The target was 6,7-dimethyl-8-ribityllumazine synthase, an enzyme of riboflavin biosynthesis. Its binding site lay across two helical segments and a neighbouring strand and loop, and mixed hydrophobic side chains with charged ones. The binder was a 69-residue miniprotein with three helices.

Target sequence: MNIIQGNLVGTGLKIGIVVGRFNDFITSKLLSGAEDALLRHGVDTNDIDVAWVPGAFEIPFAAKKMAETKKYDAIITLGTVIRGATTHYDYVCNEAAKGIAQAANTTGVPVIFGIVTTENIEQAIERAGTKAGNKGVDCAVSAIEMANLNRSFE

Starting binder sequence: SEEEFVRRIRKILLRIFREGGDESAEEIIEWFRQILDYLIENEGFPFDEEELQRLLREFRSRLEAAENQ

Here is the predicted structure of the unmutated complex.
Amino acid sequence: MNIIQGNLVGTGLKIGIVVGRFNDFITSKLLSGAEDALLRHGVDTNDIDVAWVPGAFEIPFAAKKMAETKKYDAIITLGTVIRGATTHYDYVCNEAAKGIAQAANTTGVPVIFGIVTTENIEQAIERAGTKAGNKGVDCAVSAIEMANLNRSFE
Amino acid sequence: SEEEFVRRIRKILLRIFREGGDESAEEIIEWFRQILDYLIENEGFPFDEEELQRLLREFRSRLEAAENQ
Repeated sequence: MNIIQGNLVGTGLKIGIVVGRFNDFITSKLLSGAEDALLRHGVDTNDIDVAWVPGAFEIPFAAKKMAETKKYDAIITLGTVIRGATTHYDYVCNEAAKGIAQAANTTGVPVIFGIVTTENIEQAIERAGTKAGNKGVDCAVSAIEMANLNRSFE
Repeated sequence: SEEEFVRRIRKILLRIFREGGDESAEEIIEWFRQILDYLIENEGFPFDEEELQRLLREFRSRLEAAENQ
């Protein structure tokens, strides 16, 4: 069998990041983790663009706009949704996930889902707090892999 | 209780400090302050300025102890 997969070499990649301002005591740590991981894998800091949006609900719109520019090899979305009212929590999470998937599918640009959805603040801290546990780090690695995978089909 | 919840947050941050890579004690203290500000503003936690400073001093002391181990 022939295996097709993206490597983790970020050299020459252009990366867009959409980050939600809501719960920025968490999302700022996710962004820091993503930036660090991108740089450690060879992405040039001048090839990383960051767009701040009010919250997770606005992330799909901005991600689609960035993807439509065709400037980016992959887009990372970072946000934090912590359960409050159950109905609104589920609605925001579902709409963000659907919109992010649609942005990728309609543009052909990988869009990485990095919205942390947790039951409480403790869980959100855990997902943002260590290099090994930082969701932003995981998303940066996935973005590099998917960018390189996508290029392999060209 | 609010105090018990804050102790749980402090425990998580202390573990992150011990096991994390690049964050300084000052960065962890600043993160703890941001979390406390969030809890006061959005969850109605009843900490006034004196109590906030007490919580920060206690956490600094624990971080300094962990740093020396």

The binder's first helix ran along the target helix bearing Ile121, Glu122, Ile125, Glu126 and Gly129, while its second helix reached across to the target's Phe25 and Lys29. All structures and binding outcomes here came from computational prediction, and none was measured. Each candidate carried mutations in the binder and was compared with the template, the best design up to that point.

## Candidate 1

Mutating phenylalanine 5 to leucine, leucine 13 to lysine and tyrosine 38 to leucine was predicted to be severely damaging. In the template, Phe5 and Tyr38 both lay against the target's Ile121, with Tyr38 also covering Phe25. The candidate could not be placed reliably. Losing both rings probably left this hydrophobic patch poorly covered, though the new charge at position 13 may have contributed.

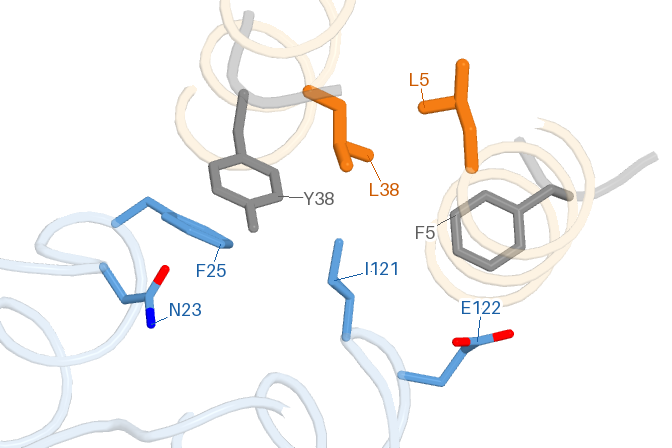
Tyrosine 38 to leucine and phenylalanine 5 to leucine, overlaid on the template pose near target Phe25, Ile121 and Glu122, with old side chains gray, new ones orange and target residues blue. These views use one predicted model apiece and draw its polar contacts as dashes; the description keeps to bonds found in a majority of the models.

## Candidate 2

Arginine 15 to histidine, isoleucine 16 to leucine and leucine 39 to methionine left predicted binding about the same. His15 rested against the target's Glu126 without arginine's salt bridge, and Leu16 lost contact with its Gly129. The binder shifted, loosening contacts at Phe5 and Ile9 while Glu19 gained hydrogen bonds to the target's Thr130. Gains and losses apparently balanced, and the template stayed.

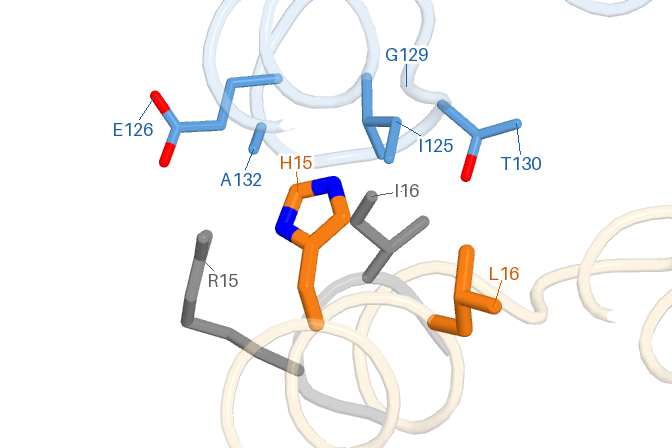
Arginine 15 to histidine and isoleucine 16 to leucine, near target Ile125, Glu126, Gly129 and Thr130.

## Candidate 3

Predicted binding was much weaker with arginine 15 to glutamate, tryptophan 31 to tyrosine and isoleucine 35 to tyrosine. No dependable complex emerged. On helix 2, Trp31 had hydrogen-bonded to the backbone of the target's Phe25 and lain against Lys29, Ile125, Ala128 and Gly129, a fit that tyrosine was unlikely to reproduce. Tyr35 may have crowded the target's Phe25 and Ile125, and Glu15 would have faced the like charge of its Glu126.

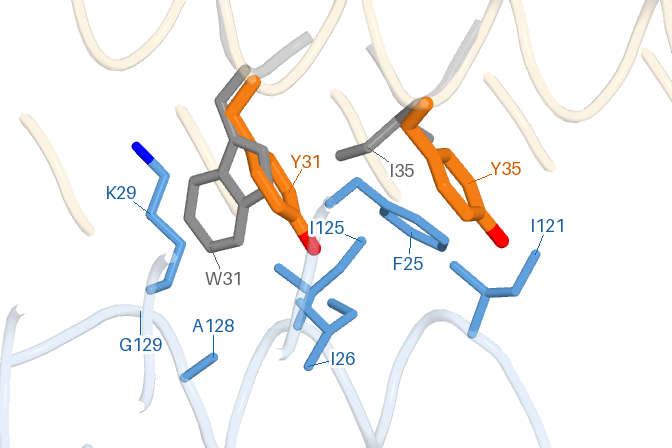
Tryptophan 31 and isoleucine 35, each to tyrosine, overlaid on the template pose near target Phe25, Lys29 and Ile125.

## Candidate 4

The candidate with isoleucine 12 to aspartate, glutamine 34 to threonine and tyrosine 38 to phenylalanine came out far behind in the prediction. Its position on the target was uncertain. Ile12 had sat between the target's Glu122 and Glu126, so aspartate there plausibly caused charge repulsion. The other mutations, both beside the target's Phe25, looked milder but could not be cleared.

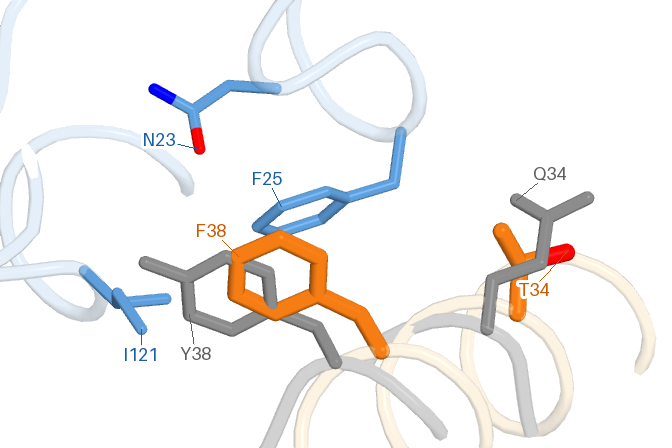
Tyrosine 38 to phenylalanine and glutamine 34 to threonine, near target Asn23, Phe25 and Ile121.

## Candidate 5

Together, phenylalanine 5 to glutamine, isoleucine 12 to leucine and glycine 20 to asparagine were predicted to strengthen binding. Leu12 kept its contacts with the target's Glu122 and Glu126 and also reached the hydrophobic Ile125. Asn20, at the end of helix 1, hydrogen-bonded to the backbone of the target's Gly129, and the binder's Glu23 gained a salt bridge to Lys29. These additions seemed to outweigh Gln5 merely grazing the surface that Phe5 had covered. All three mutations entered the template.

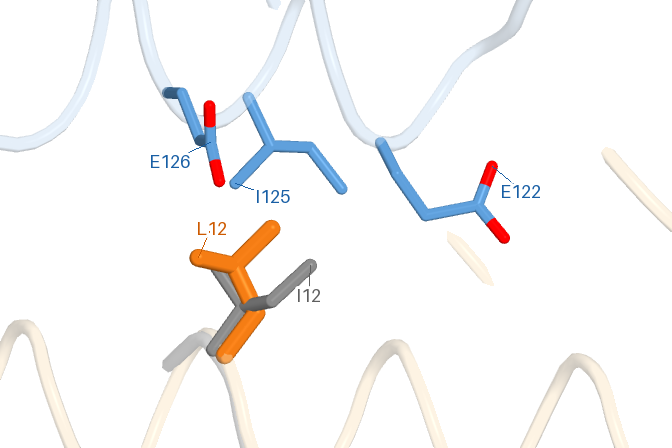
Isoleucine 12 to leucine, beside target Glu122, Ile125 and Glu126.

## Candidate 6

Lysine 11 to proline, leucine 52 to valine and glutamate 67 to arginine were predicted to weaken binding. None of these positions held a lasting contact with the target before or after, so the interface offered no explanation. Proline lacks a backbone amide hydrogen and may have disturbed helix 1.

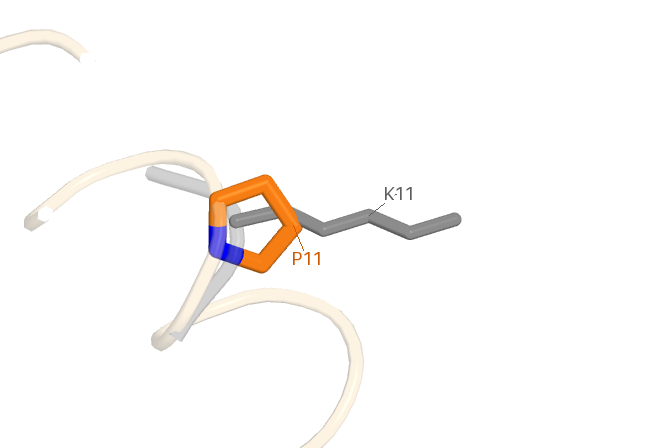
Lysine 11 to proline, with no target residue near enough to show.

## Candidate 7

With arginine 8 to tyrosine, tryptophan 31 to asparagine and tyrosine 38 to threonine, predicted binding fell sharply. The model found no convincing placement. Tyrosine could not replace the salt bridge from Arg8 to the target's Glu122, and small polar residues at 31 and 38 would have left much of its Phe25, Ile121 and Ile125 uncovered. Any of these losses could have mattered.

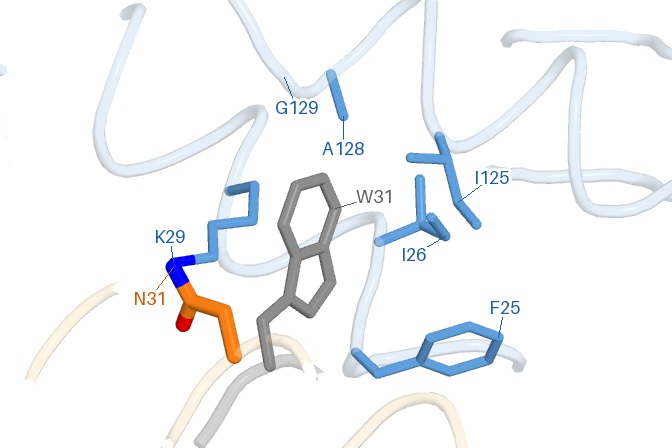
Tryptophan 31 to asparagine, overlaid on the template pose near target Phe25, Lys29, Ile125 and Gly129.

## Candidate 8

Arginine 10 to isoleucine, proline 46 to glycine and leucine 63 to alanine were predicted to be advantageous. The contacts did not explain this. All three positions stayed clear of the target, while Leu12 lost its contact with the target's Glu126 and Trp31 its contact with Ala128. A subtle adjustment of the binder's fold was one possibility. This candidate became the template.

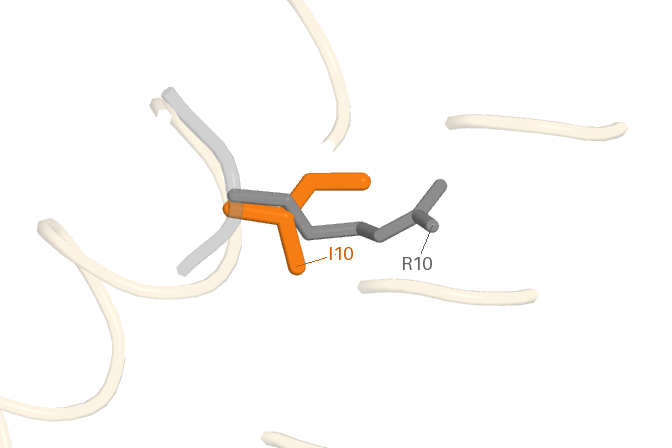
Arginine 10 to isoleucine, with no target residue in range.

## Candidate 9

Isoleucine 9 to valine, glutamate 19 to aspartate and tyrosine 38 to lysine came out behind in the prediction. Val9 preserved contact with the target's Glu122 and Ile125, and Asp19 gave up only a faint touch on Thr130. The clearest loss was at position 38, where tyrosine by now spanned the target's Phe25, Ile82, Ala85 and Ile121. Lysine reached only Phe25, suggesting that a slender, charged chain was a poor substitute for the ring.

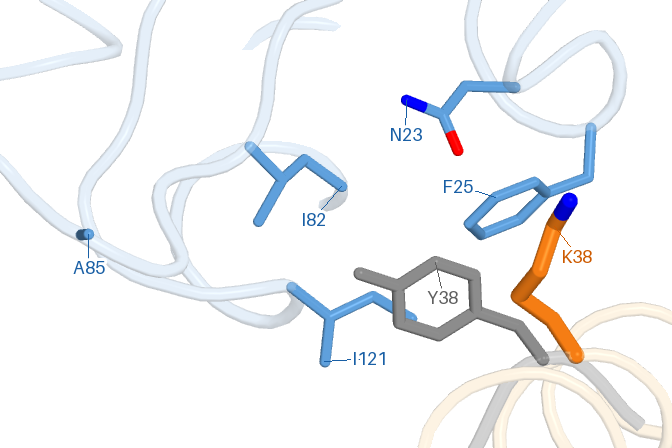
Tyrosine 38 to lysine, near target Phe25, Ile82, Ala85 and Ile121.

## Candidate 10

A large loss of predicted binding followed aspartate 22 to glutamate, glutamine 34 to lysine and isoleucine 35 to lysine. The binder had no well-defined position. Its Asp22 had paired with the target's Lys131, Gln34 had leaned on Phe25, and Ile35 had bridged Phe25 and Ile125. Glutamate preserved the loop's charge, so putting lysines against the hydrophobic patch, especially at 35, was the likelier cause.

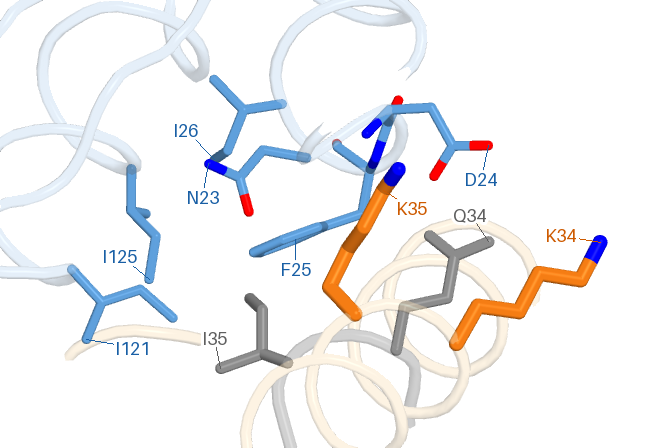
Isoleucine 35 and glutamine 34, each to lysine, overlaid on the template pose near target Phe25, Ile121 and Ile125.

## Candidate 11

Combining arginine 15 to tryptophan, isoleucine 16 to leucine and glutamate 19 to glutamine was predicted to weaken binding greatly. Trp15 lay on the target's Ile125 and Glu126 without a salt bridge, and Leu16 left Gly129 and Thr130. Gln19 made backbone hydrogen bonds to the target's Thr130 and Lys131, but Asn20 lost its bond to Lys131. Since Leu16 had been tolerated in candidate 2, the combination, perhaps through the bulky tryptophan, seemed responsible.

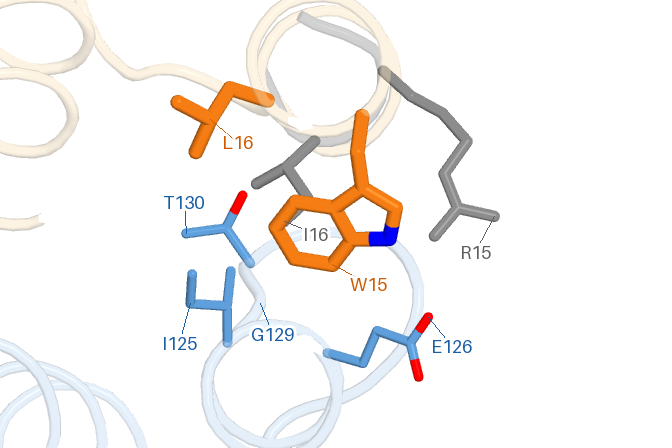
Isoleucine 16 to leucine and arginine 15 to tryptophan, near target Ile125, Glu126, Gly129 and Thr130.

## Candidate 12

Glutamate 19 to asparagine, tryptophan 31 to aspartate and isoleucine 35 to phenylalanine were predicted to be highly damaging. No trustworthy binding mode remained. Aspartate offered neither the broad surface that Trp31 had laid on the target's Ile125 and Gly129 nor its hydrogen-bond donor. Phe35 was hydrophobic but possibly too large for the space between the target's Phe25 and Ile125.

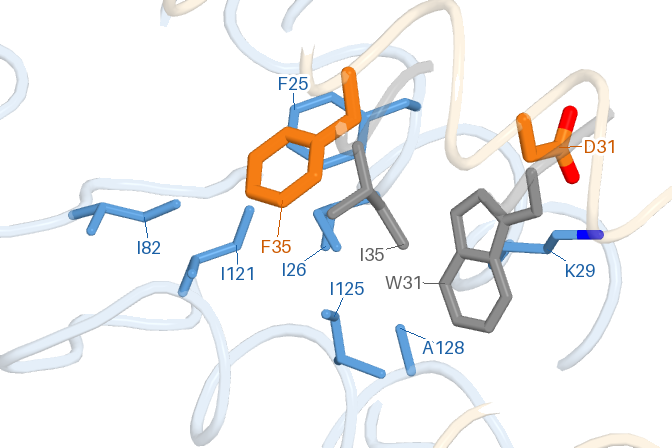
Tryptophan 31 to aspartate and isoleucine 35 to phenylalanine, overlaid on the template pose near target Phe25, Lys29 and Ile125.

## Candidate 13

Arginine 15 to tyrosine, aspartate 22 to glutamate and asparagine 42 to serine were predicted to be tolerated, with no real gain or loss. Tyr15 and Ser42 sat clear of the target. However, the longer Glu22 formed salt bridges with both Arg40 and Lys131 of the target, and Leu12 regained contact with its Glu126. These may have offset the missing Arg15 salt bridge. The template was retained.

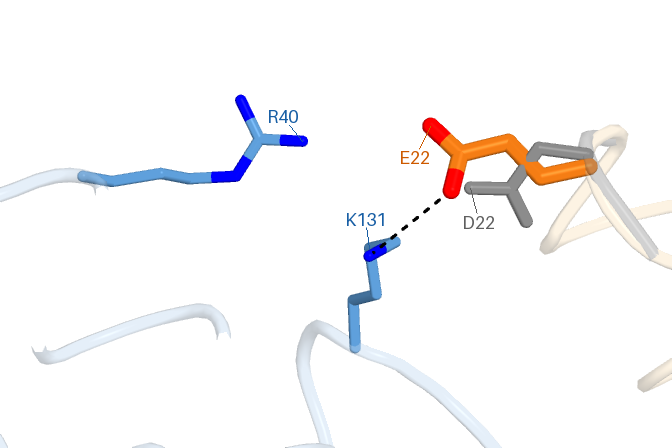
Aspartate 22 to glutamate, with target Arg40 and Lys131.

## Candidate 14

The prediction put arginine 15 to glutamine, tyrosine 38 to aspartate and glutamate 43 to arginine far behind the template. The complex could not be modelled with confidence. Position 43 had no regular contact to lose, and the salt bridge at 15 had been dispensable before. That pointed to Asp38, a short, charged residue facing the target's hydrophobic Phe25, Ile82 and Ile121.

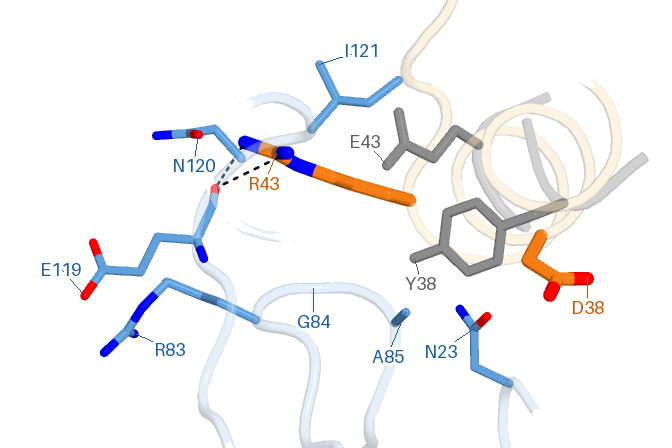
Tyrosine 38 to aspartate and glutamate 43 to arginine, near target Asn23, Arg83, Ala85 and Ile121.

## Candidate 15

Predicted binding was far weaker after leucine 12 to tyrosine, aspartate 22 to glutamine and glutamate 43 to tyrosine. Tyr12 no longer reached the target's Ile125, and neutral Gln22 touched Lys131 without a salt bridge. Tyr43 found the target's Ala85, but Gln5 lost its hold on Glu122 and Tyr38 came off Ile121. The larger ring at 12 may have pushed the binder out of register.

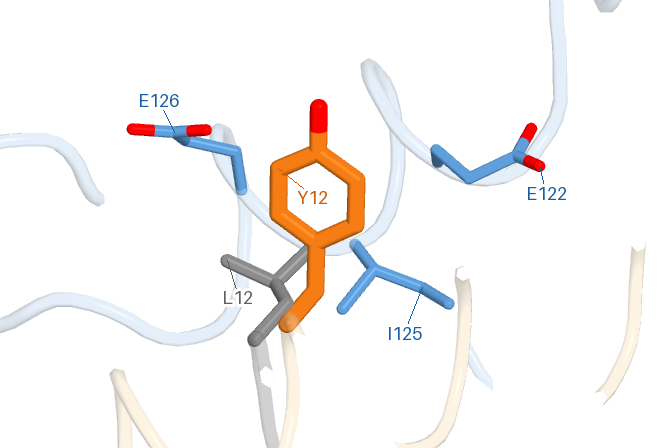
Leucine 12 to tyrosine, beside target Glu122, Ile125 and Glu126.

## Candidate 16

Isoleucine 9 to arginine, arginine 15 to glutamine and glutamate 19 to isoleucine were predicted to weaken binding drastically. The binder's placement became unreliable. Ile9 had nestled against the target's Glu122 and Ile125, as valine also could. Although arginine complemented Glu122 in charge, it was probably too long and polar for that space. Gln15 would also have removed the salt bridge to the target's Glu126.

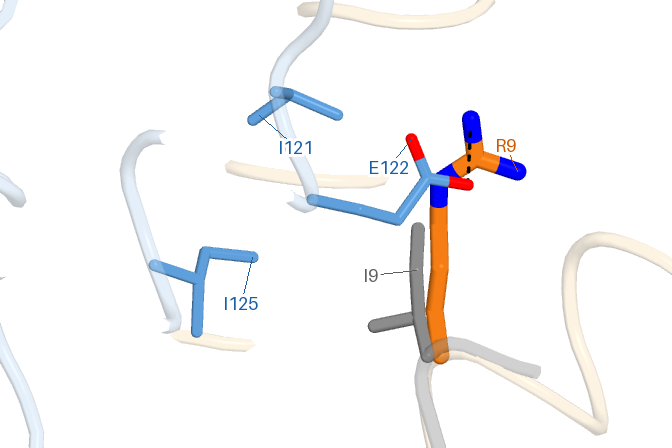
Isoleucine 9 to arginine, near target Ile121, Glu122 and Ile125.

## Candidate 17

The set of arginine 15 to lysine, isoleucine 16 to proline and glutamate 19 to glutamine was predicted to be damaging. None of the new residues engaged the target steadily. The binder's Asn20 lost its hydrogen bonds and Asp22 its salt bridge, despite added packing by Leu12 and Trp31. Proline may have distorted the end of helix 1, pulling it from the target's Gly129 and Lys131.

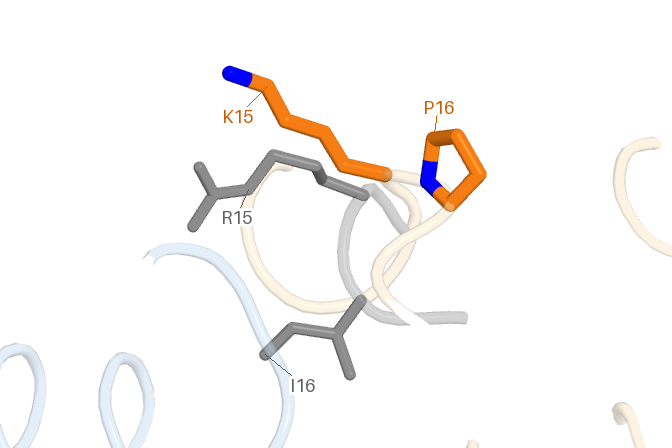
Isoleucine 16 to proline and arginine 15 to lysine, with the template binder overlaid on the new pose and no target residue close enough to draw.

## Candidate 18

Aspartate 22 to glutamate, tyrosine 38 to phenylalanine and asparagine 42 to leucine gave weaker predicted binding. Phe38 kept the target's Phe25 and Ile121 but lost Ile82 and Ala85, suggesting that tyrosine's hydroxyl provided useful reach. Leu42 lost a light touch on the target's Gly84 and Ala85. Glu22 this time only brushed the target's Arg40 and made no salt bridge, so the ring change could not be blamed alone.

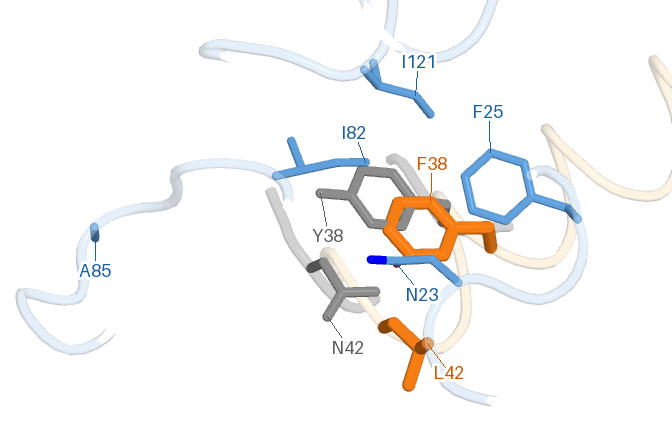
Tyrosine 38 to phenylalanine and asparagine 42 to leucine, near target Phe25, Ile82, Ala85 and Ile121.

## What the predictions favored

The best design was candidate 8, which added Ile10, Gly46 and Ala63 to the Gln5, Leu12 and Asn20 of candidate 5. Its interface was modelled with confidence, and its predicted binding was far stronger than that of the starting binder.

Final binder sequence: SEEEQVRRIIKLLLRIFRENGDESAEEIIEWFRQILDYLIENEGFGFDEEELQRLLREFRSRAEAAENQ

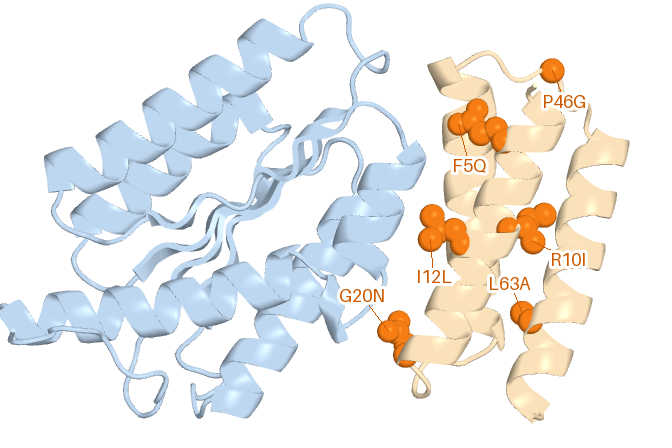
The final complex, with the target pale blue, the binder pale orange and side chains that differ from the start as orange spheres.

Because mutations came in groups, preferences at single positions remained inferences. The predictions favored a hydrophobic centre covering the target's Phe25, Ile121 and Ile125. On binder helix 2, this meant tryptophan at 31 for breadth and a backbone hydrogen bond, a compact aliphatic residue at 35, and tyrosine at 38 reaching toward the target's Ile82 and Ala85. Every candidate that altered one of these fell behind. On helix 1, isoleucine at 9 and leucine at 12 suited the target's Ile125, while Ile16 covered its Gly129 and Thr130.

Around that centre, the predictions favored complementary polar groups. The binder's Gln5 and Arg8 met the target's Glu122, Asn20 bonded to the backbone of Gly129 and Lys131, and the acidic Asp22 and Glu23 paired with Lys131 and Lys29. Arg15 paired with the target's Glu126, though it could be replaced when other contacts appeared. The predictions disfavored charges at binder positions 9, 12, 31, 35 and 38, aromatic rings at 12 and 35, and proline within helix 1.